Target, a C_GCAxxG_C_C family protein from Chloroflexota: MNSDPSIRARELFETTGFYCAESVLLAVAEHLNIHSELIPRIASGFCSGMARTGGMCGAVSGGIMAIGLAMGRNAPTDDLDPCYQAVRAFLNRFSAQYQALSCLELTGVHLGTLEGQVAFQAKGQIKLCADYVGNATRLVVEIIGDKIR

Starting minibinder: GAEKLKELSKKILEEVAEELSKKYPNVKAYSELVGKRIQLSIKYDGRAHAFEIMAYPGVVVIEVNGRQVKAPANSAEEAAEVFKRALREAVSQ

Modelled complex:
Amino acid sequence: MNSDPSIRARELFETTGFYCAESVLLAVAEHLNIHSELIPRIASGFCSGMARTGGMCGAVSGGIMAIGLAMGRNAPTDDLDPCYQAVRAFLNRFSAQYQALSCLELTGVHLGTLEGQVAFQAKGQIKLCADYVGNATRLVVEIIGDKIR
Amino acid sequence: GAEKLKELSKKILEEVAEELSKKYPNVKAYSELVGKRIQLSIKYDGRAHAFEIMAYPGVVVIEVNGRQVKAPANSAEEAAEVFKRALREAVSQ
Repeated sequence: MNSDPSIRARELFETTGFYCAESVLLAVAEHLNIHSELIPRIASGFCSGMARTGGMCGAVSGGIMAIGLAMGRNAPTDDLDPCYQAVRAFLNRFSAQYQALSCLELTGVHLGTLEGQVAFQAKGQIKLCADYVGNATRLVVEIIGDKIR
Repeated sequence: GAEKLKELSKKILEEVAEELSKKYPNVKAYSELVGKRIQLSIKYDGRAHAFEIMAYPGVVVIEVNGRQVKAPANSAEEAAEVFKRALREAVSQ
């Protein structure tokens, strides 16, 4: 049954128990009817700002991987520009809305520390991360549509 | 399905919160339930502890200070008992 990929990504994050990059990638893969044992597996290391290092937001990195599902290439002789254009559009729209791309900047805490993890929870930041997941998914789908390539 | 898991998560959080208030009355604690994802943190004896609790059919997964632990659990009460053990272990270190 057709479901809103943004709503699906939020449910994968909030209820199924996947984290940010996994949730975005899997929701978009489902939308495209792509099924692989490597999905969401290849996204796991990108979750929590790249394994709690304060790196890129997992919703953002998951979105980039998801764009790759529709617009990436399998040969170095294939045109890369359509994928890059989609990724730049996605990043521009995400940062225009949220003013940052990294987990540290978006949350104000470093998840690699116990104090950062406590501050994250005390601030209720998980709800905002759910919004990042849902909105990243929506932006990706708006950019790629229903098509592969 | 998802509604039953969300209700189970609410029961787990209630059990955990009540035990925290009874056994650790001097502890400042923060908790949040988003969907069925439970996040809970405490500061006890000058040390910070962060937990995440996810219940699935027959199993509870608890993240304790960034490390994942799994245990059998078939009810909110059993899941809460797994959490209480994880809490005692975390604060005793």

All structures and binding outcomes here are computed predictions, not measurements.

## Round 1

Q: Does the binder's Ala48→Phe variant show enhanced predicted affinity over the starting design?

A: Yes, enhanced. On strand 3, Ala48 rests against target Leu114 and Val118. Phenylalanine keeps both and reaches target Glu115, probably covering this largely hydrophobic helical patch more fully. Binder Leu40 also gains a backbone hydrogen bond to target Gln121. This variant becomes the template, the running best on which edits are made.

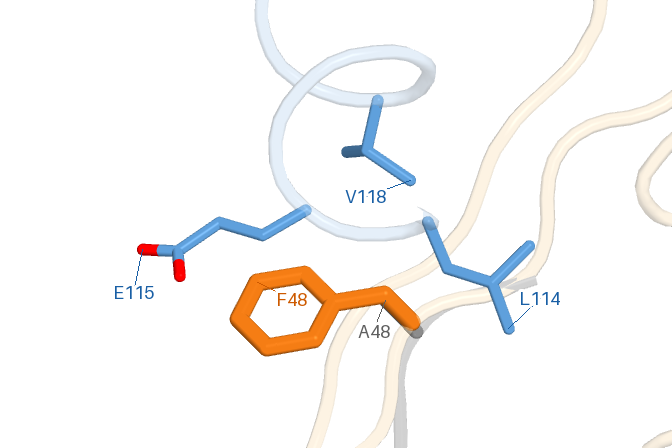
Ala48→Phe beside target Leu114, Glu115 and Val118, with the old side chain gray, the new orange and target residues blue. Throughout, dashed lines are the polar contacts of just the one model drawn; the description keeps to bonds found in a majority of the models.

## Round 2

Q: Say whether Leu40→Phe + Ser41→Phe raises predicted binding.

A: It doesn't; it lowers it sharply. In the template, both strand 2 residues hydrogen-bond to target Gln121, Leu40 through its backbone. The variant cannot be placed reliably on the target. Bulky rings may crowd this polar contact, but neither edit can be blamed individually.

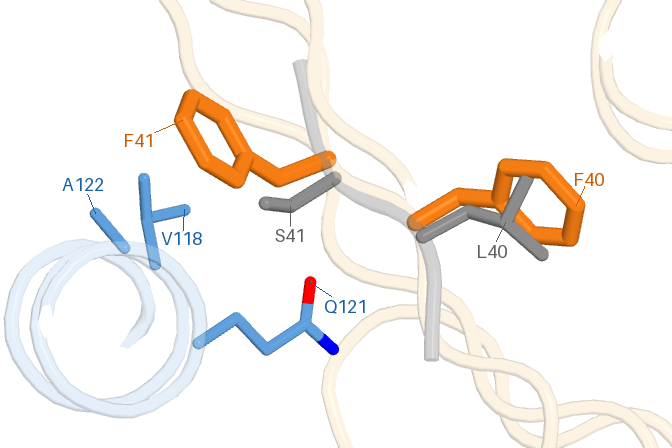
Leu40→Phe + Ser41→Phe beside target Val118, Gln121 and Ala122.

## Round 3

Q: Should Phe48→Ile be considered a predicted downgrade from the template?

A: Yes, a large downgrade. Isoleucine keeps target Glu115 and Val118 but loses Leu114, and binder Arg37 and Leu40 lose backbone hydrogen bonds to the target. Hydrophobicity alone seems insufficient at position 48.

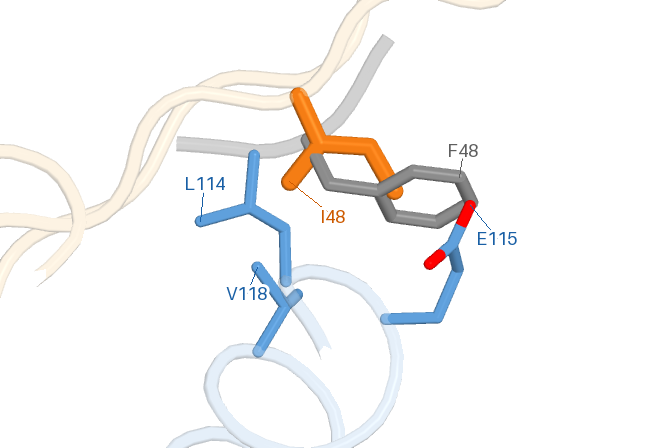
Phe48→Ile beside target Leu114, Glu115 and Val118.

## Round 4

Q: Is Met54→Gln + Tyr56→Trp expected to make the binder stickier?

A: No, less sticky. On strand 3, Met54 lies against target loop residues Thr16 and Gly17, whereas glutamine only grazes the loop. Tryptophan still touches Thr16 but lacks the hydrogen bond Tyr56 makes to its backbone. Either loss could matter.

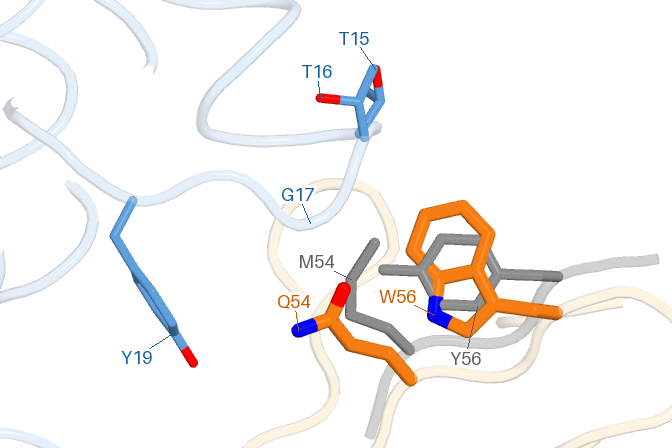
Met54→Gln + Tyr56→Trp beside target Thr15, Thr16, Gly17 and Tyr19.

## Round 5

Q: Does Phe48→Ile + Gly66→Asp show enhanced modelled affinity over the template?

A: No, greatly diminished, and no dependable bound structure emerges. In the template, loop residue Gly66 only brushes target Arg52 and Gln117. Since Phe48→Ile is very damaging alone, the aspartate's contribution is unclear.

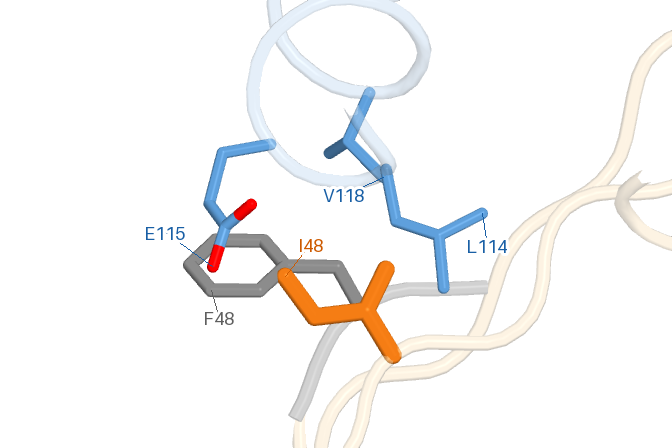
Phe48→Ile beside target Leu114, Glu115 and Val118.

## Round 6

Q: Say whether Ala50→Tyr raises computed binding.

A: It doesn't; it lowers it. Ala50, on strand 3, sits against target Gln117. Tyrosine adds contact with target Leu114 and a hydrogen bond to target Arg52, but binder Arg37, Ser41 and Glu52 lose contacts. The larger side chain may nudge the sheet out of position.

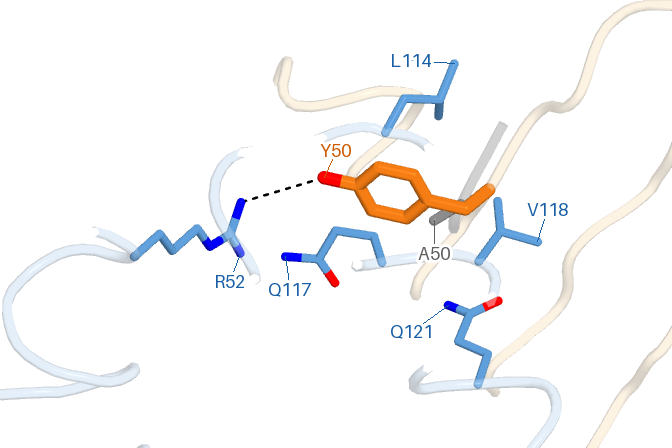
Ala50→Tyr beside target Arg52, Leu114 and Gln117.

## Round 7

Q: We would like to know whether His49→Tyr + Ala50→Gly is a predicted downgrade.

A: Yes, a severe one. In the template, His49 skims target Val118 and Ala50 meets target Gln117. Glycine may loosen strand 3, but the variant's placement is uncertain and the edits' effects cannot be separated.

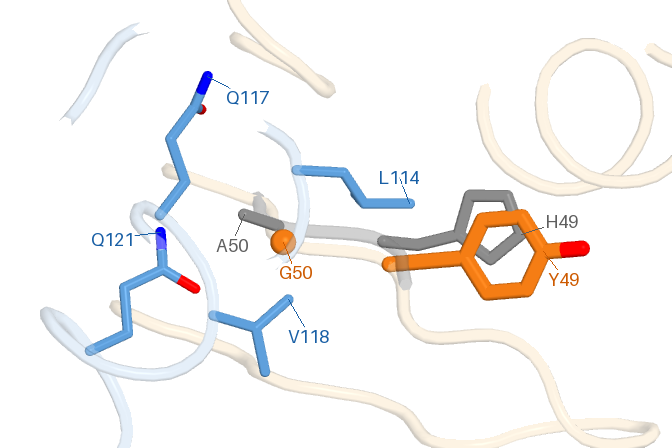
His49→Tyr + Ala50→Gly beside target Leu114, Gln117, Val118 and Gln121.

## Round 8

Q: Is Val34→Arg predicted to make the binder stickier?

A: No, far less sticky. Val34, on strand 1, nestles among target Glu14, Ile126 and Lys127. A long, positive side chain plausibly fits poorly beside that isoleucine and lysine, though there is no trustworthy pose to confirm it.

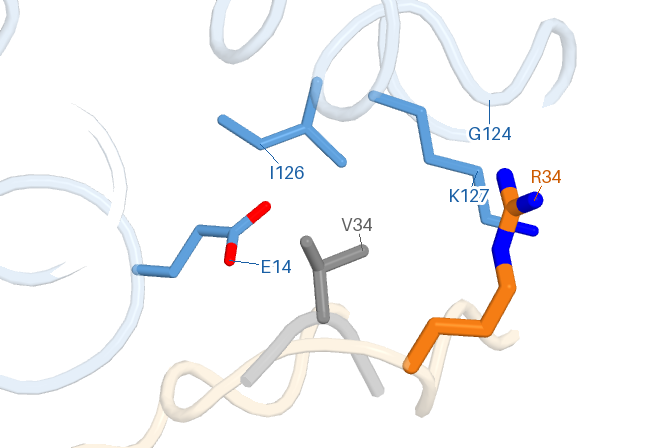
Val34→Arg, laid onto the template's pose, beside target Glu14, Ile126 and Lys127.

## Round 9

Q: Does Lys6→Tyr show enhanced predicted affinity over the template?

A: Yes, enhanced. Neither residue at this helix 1 position touches the target steadily, and binder Met54 loses its contact with target Thr16, so the contacts do not explain the gain. Tyr6 joins Phe48 in the template.

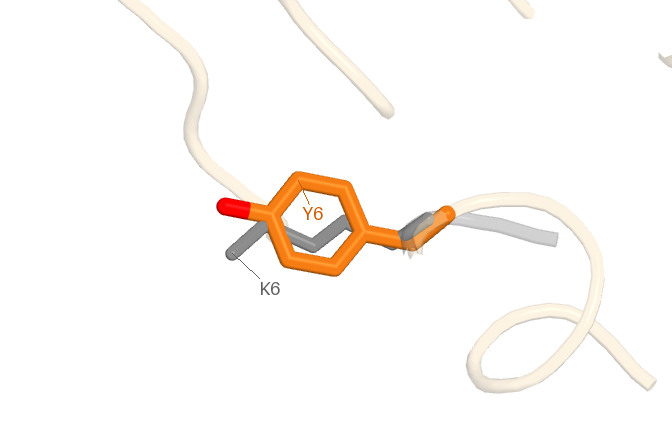
Lys6→Tyr, with no target residue close enough to draw.

## Round 10

Q: Say whether Ala55→Glu raises modelled binding.

A: It doesn't; modelled binding is flat. Neither side chain at this strand 3 position engages the target, which may be why the charge is tolerated. The template keeps alanine.

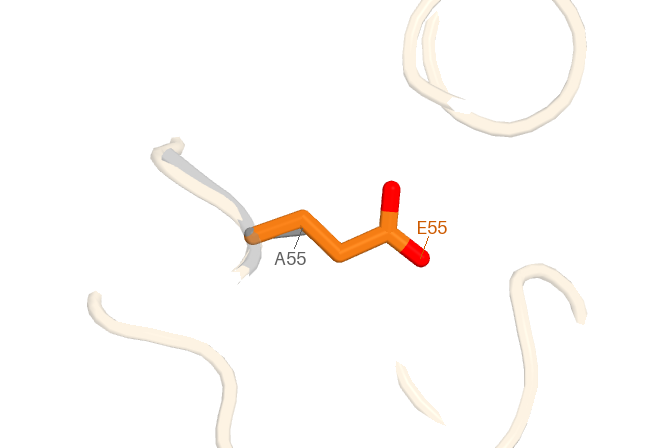
Ala55→Glu, with no target residue close enough to draw.

## Round 11

Q: Should Ala86→Leu be considered a predicted downgrade?

A: No, essentially a lateral move. Position 86, in helix 2, makes no lasting target contact either way. Binder Met54 regains target Thr16, while binder Arg37 loses a hydrogen bond to target Gly17. The template is unchanged.

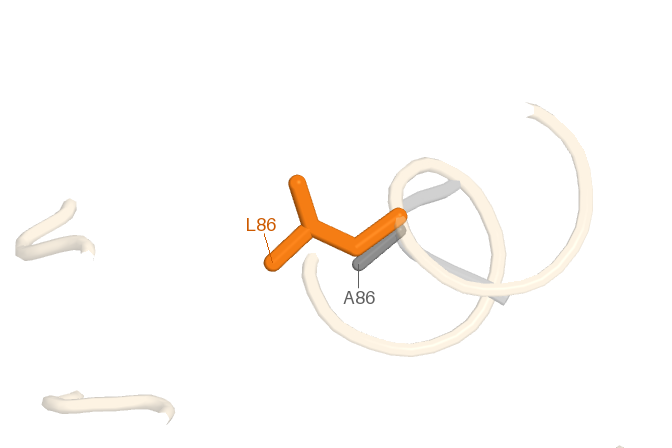
Ala86→Leu, with no target residue close enough to draw.

## Round 12

Q: Is Phe48→Tyr expected to make the binder stickier?

A: No, about equally sticky. Tyrosine covers the same target residues, Leu114, Glu115 and Val118, suggesting that the ring does the work and the hydroxyl adds little. Phe48 stays.

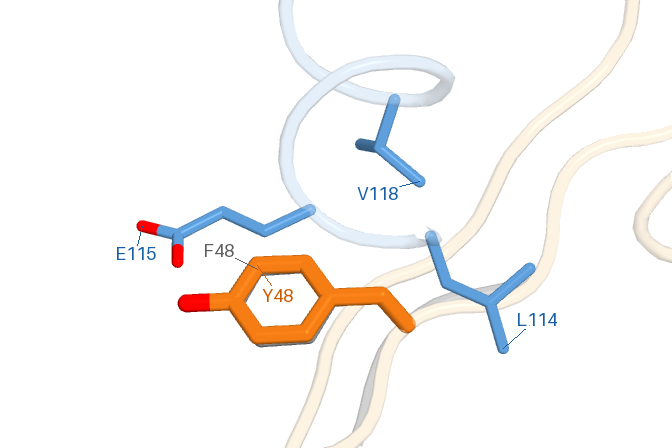
Phe48→Tyr beside target Leu114, Glu115 and Val118.

## Round 13

Q: Does Phe48→Arg show enhanced computed affinity over the template?

A: No, greatly diminished. Arginine still reaches target Leu114, Glu115 and Val118, but forms no salt bridge with the glutamate. A flexible, charged chain probably covers the hydrophobic pair less well than a ring does.

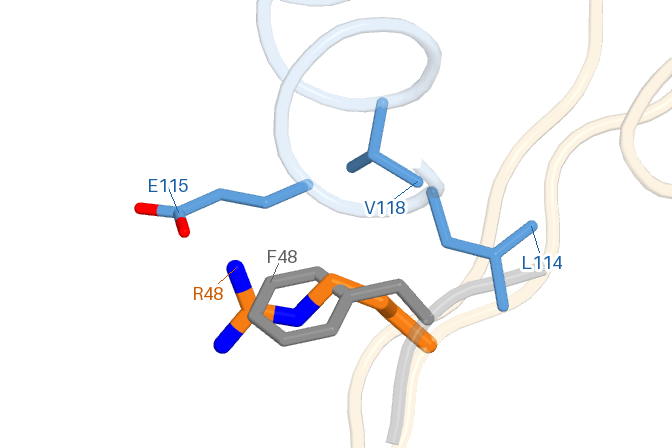
Phe48→Arg beside target Leu114, Glu115 and Val118.

## Round 14

Q: Say whether Arg37→Trp raises predicted binding.

A: It doesn't; it lowers it. From strand 2, Arg37 hydrogen-bonds to target Tyr19 and to the target backbone at Phe13, Glu14, Gly17 and Phe18. Tryptophan occupies the same site but keeps only the Phe13 bond. Its single side-chain donor apparently cannot replace arginine's several.

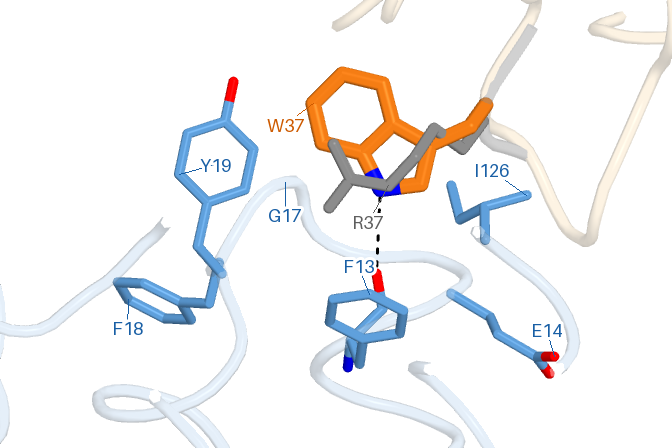
Arg37→Trp beside target Phe13, Glu14, Gly17, Phe18 and Tyr19.

## Round 15

Q: We would like to know whether Phe48→Val is a predicted downgrade.

A: Yes, a large one. Valine touches the same target residues, but binder Tyr30, Glu32 and Arg37 lose contacts. As with isoleucine, a branched aliphatic side chain seems a poor substitute for a flat ring.

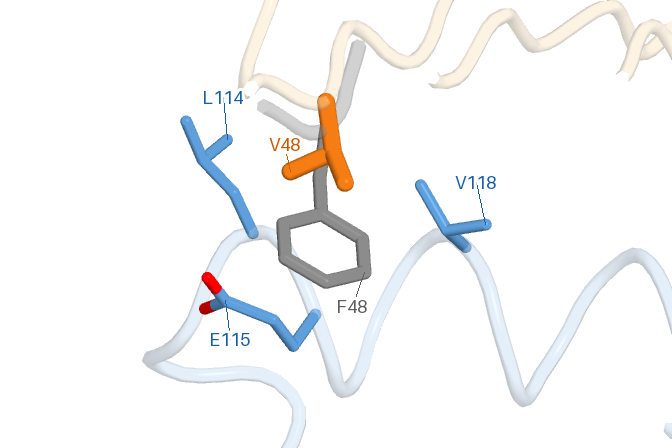
Phe48→Val beside target Leu114, Glu115 and Val118.

## Round 16

Q: Is Tyr56→Arg predicted to make the binder stickier?

A: No, far less sticky. Tyr56 hydrogen-bonds to the backbone of target Thr16, while arginine finds no stable contact. Tryptophan also loses this bond in round 4, suggesting that tyrosine's geometry suits the loop.

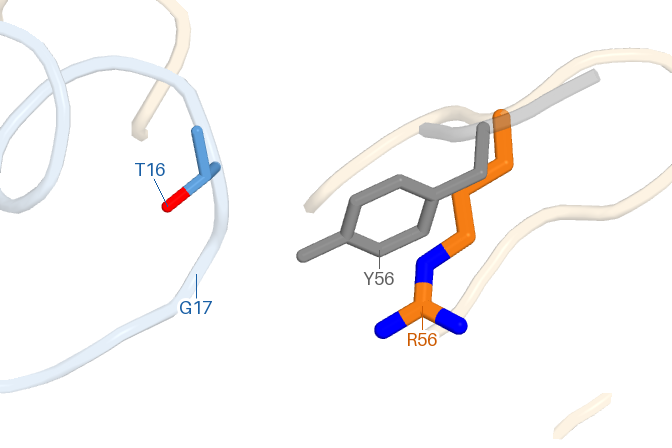
Tyr56→Arg beside target Thr16 and Gly17.

## Round 17

Q: Does Glu32→Leu + Ala86→Leu show enhanced predicted affinity over the template?

A: Yes, enhanced. On strand 1, Leu32 gives up glutamate's salt bridge with target Lys127 but still lies against that residue, perhaps along its hydrocarbon stem. Leu86 has no steady target contact and is neutral alone in round 11. That points to Glu32→Leu, although the edits could cooperate. Both are kept.

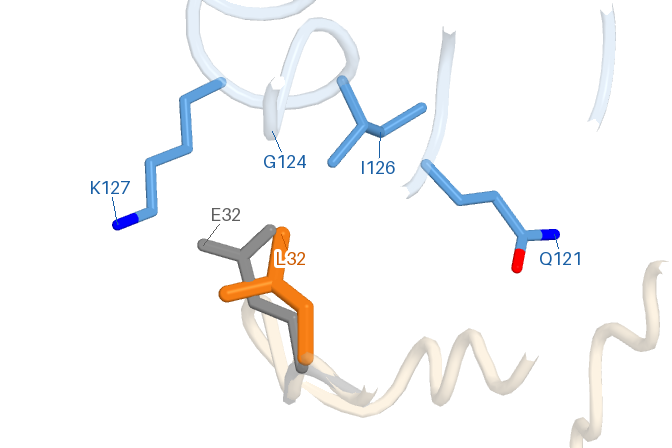
Glu32→Leu beside target Gln121, Gly124, Ile126 and Lys127.

## What the target wants

The best design carries Lys6→Tyr + Glu32→Leu + Ala48→Phe + Ala86→Leu and is predicted to bind far better than the start, with a confidently modelled interface.

Final sequence: GAEKLYELSKKILEEVAEELSKKYPNVKAYSLLVGKRIQLSIKYDGRFHAFEIMAYPGVVVIEVNGRQVKAPANSAEEAAEVFKRLLREAVSQ

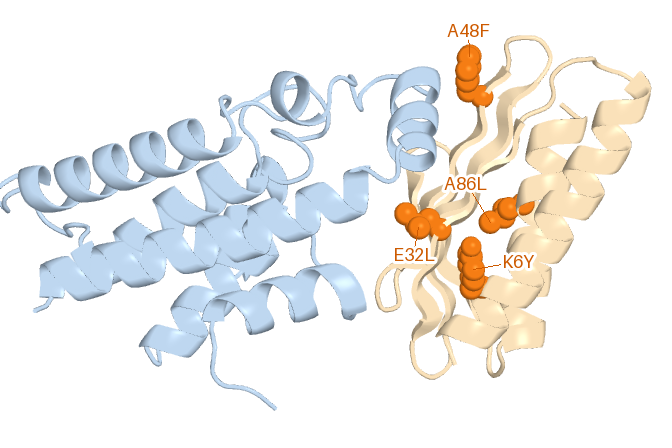
The final complex, with the target pale blue, the binder pale orange and side chains that differ from the start as orange spheres.

The predictions favor phenylalanine or tyrosine at binder position 48, covering target Leu114, Glu115 and Val118. Along the target's Phe13 to Tyr19 stretch, they favor keeping the hydrogen bonds of binder Arg37 and Tyr56. Compact residues appear to suit the binder's close contacts: Val34 against target Ile126, Ala50 against target Gln117 and, less certainly, Ser41 bonding to target Gln121. Leucine appears preferable to a salt-bridging glutamate at binder position 32, and Tyr6 helps for reasons the contacts do not reveal.

The predictions argue against isoleucine or valine at 48, arginine at 34, 48 or 56, tryptophan at 37, tyrosine at 50, and paired phenylalanines at 40 and 41.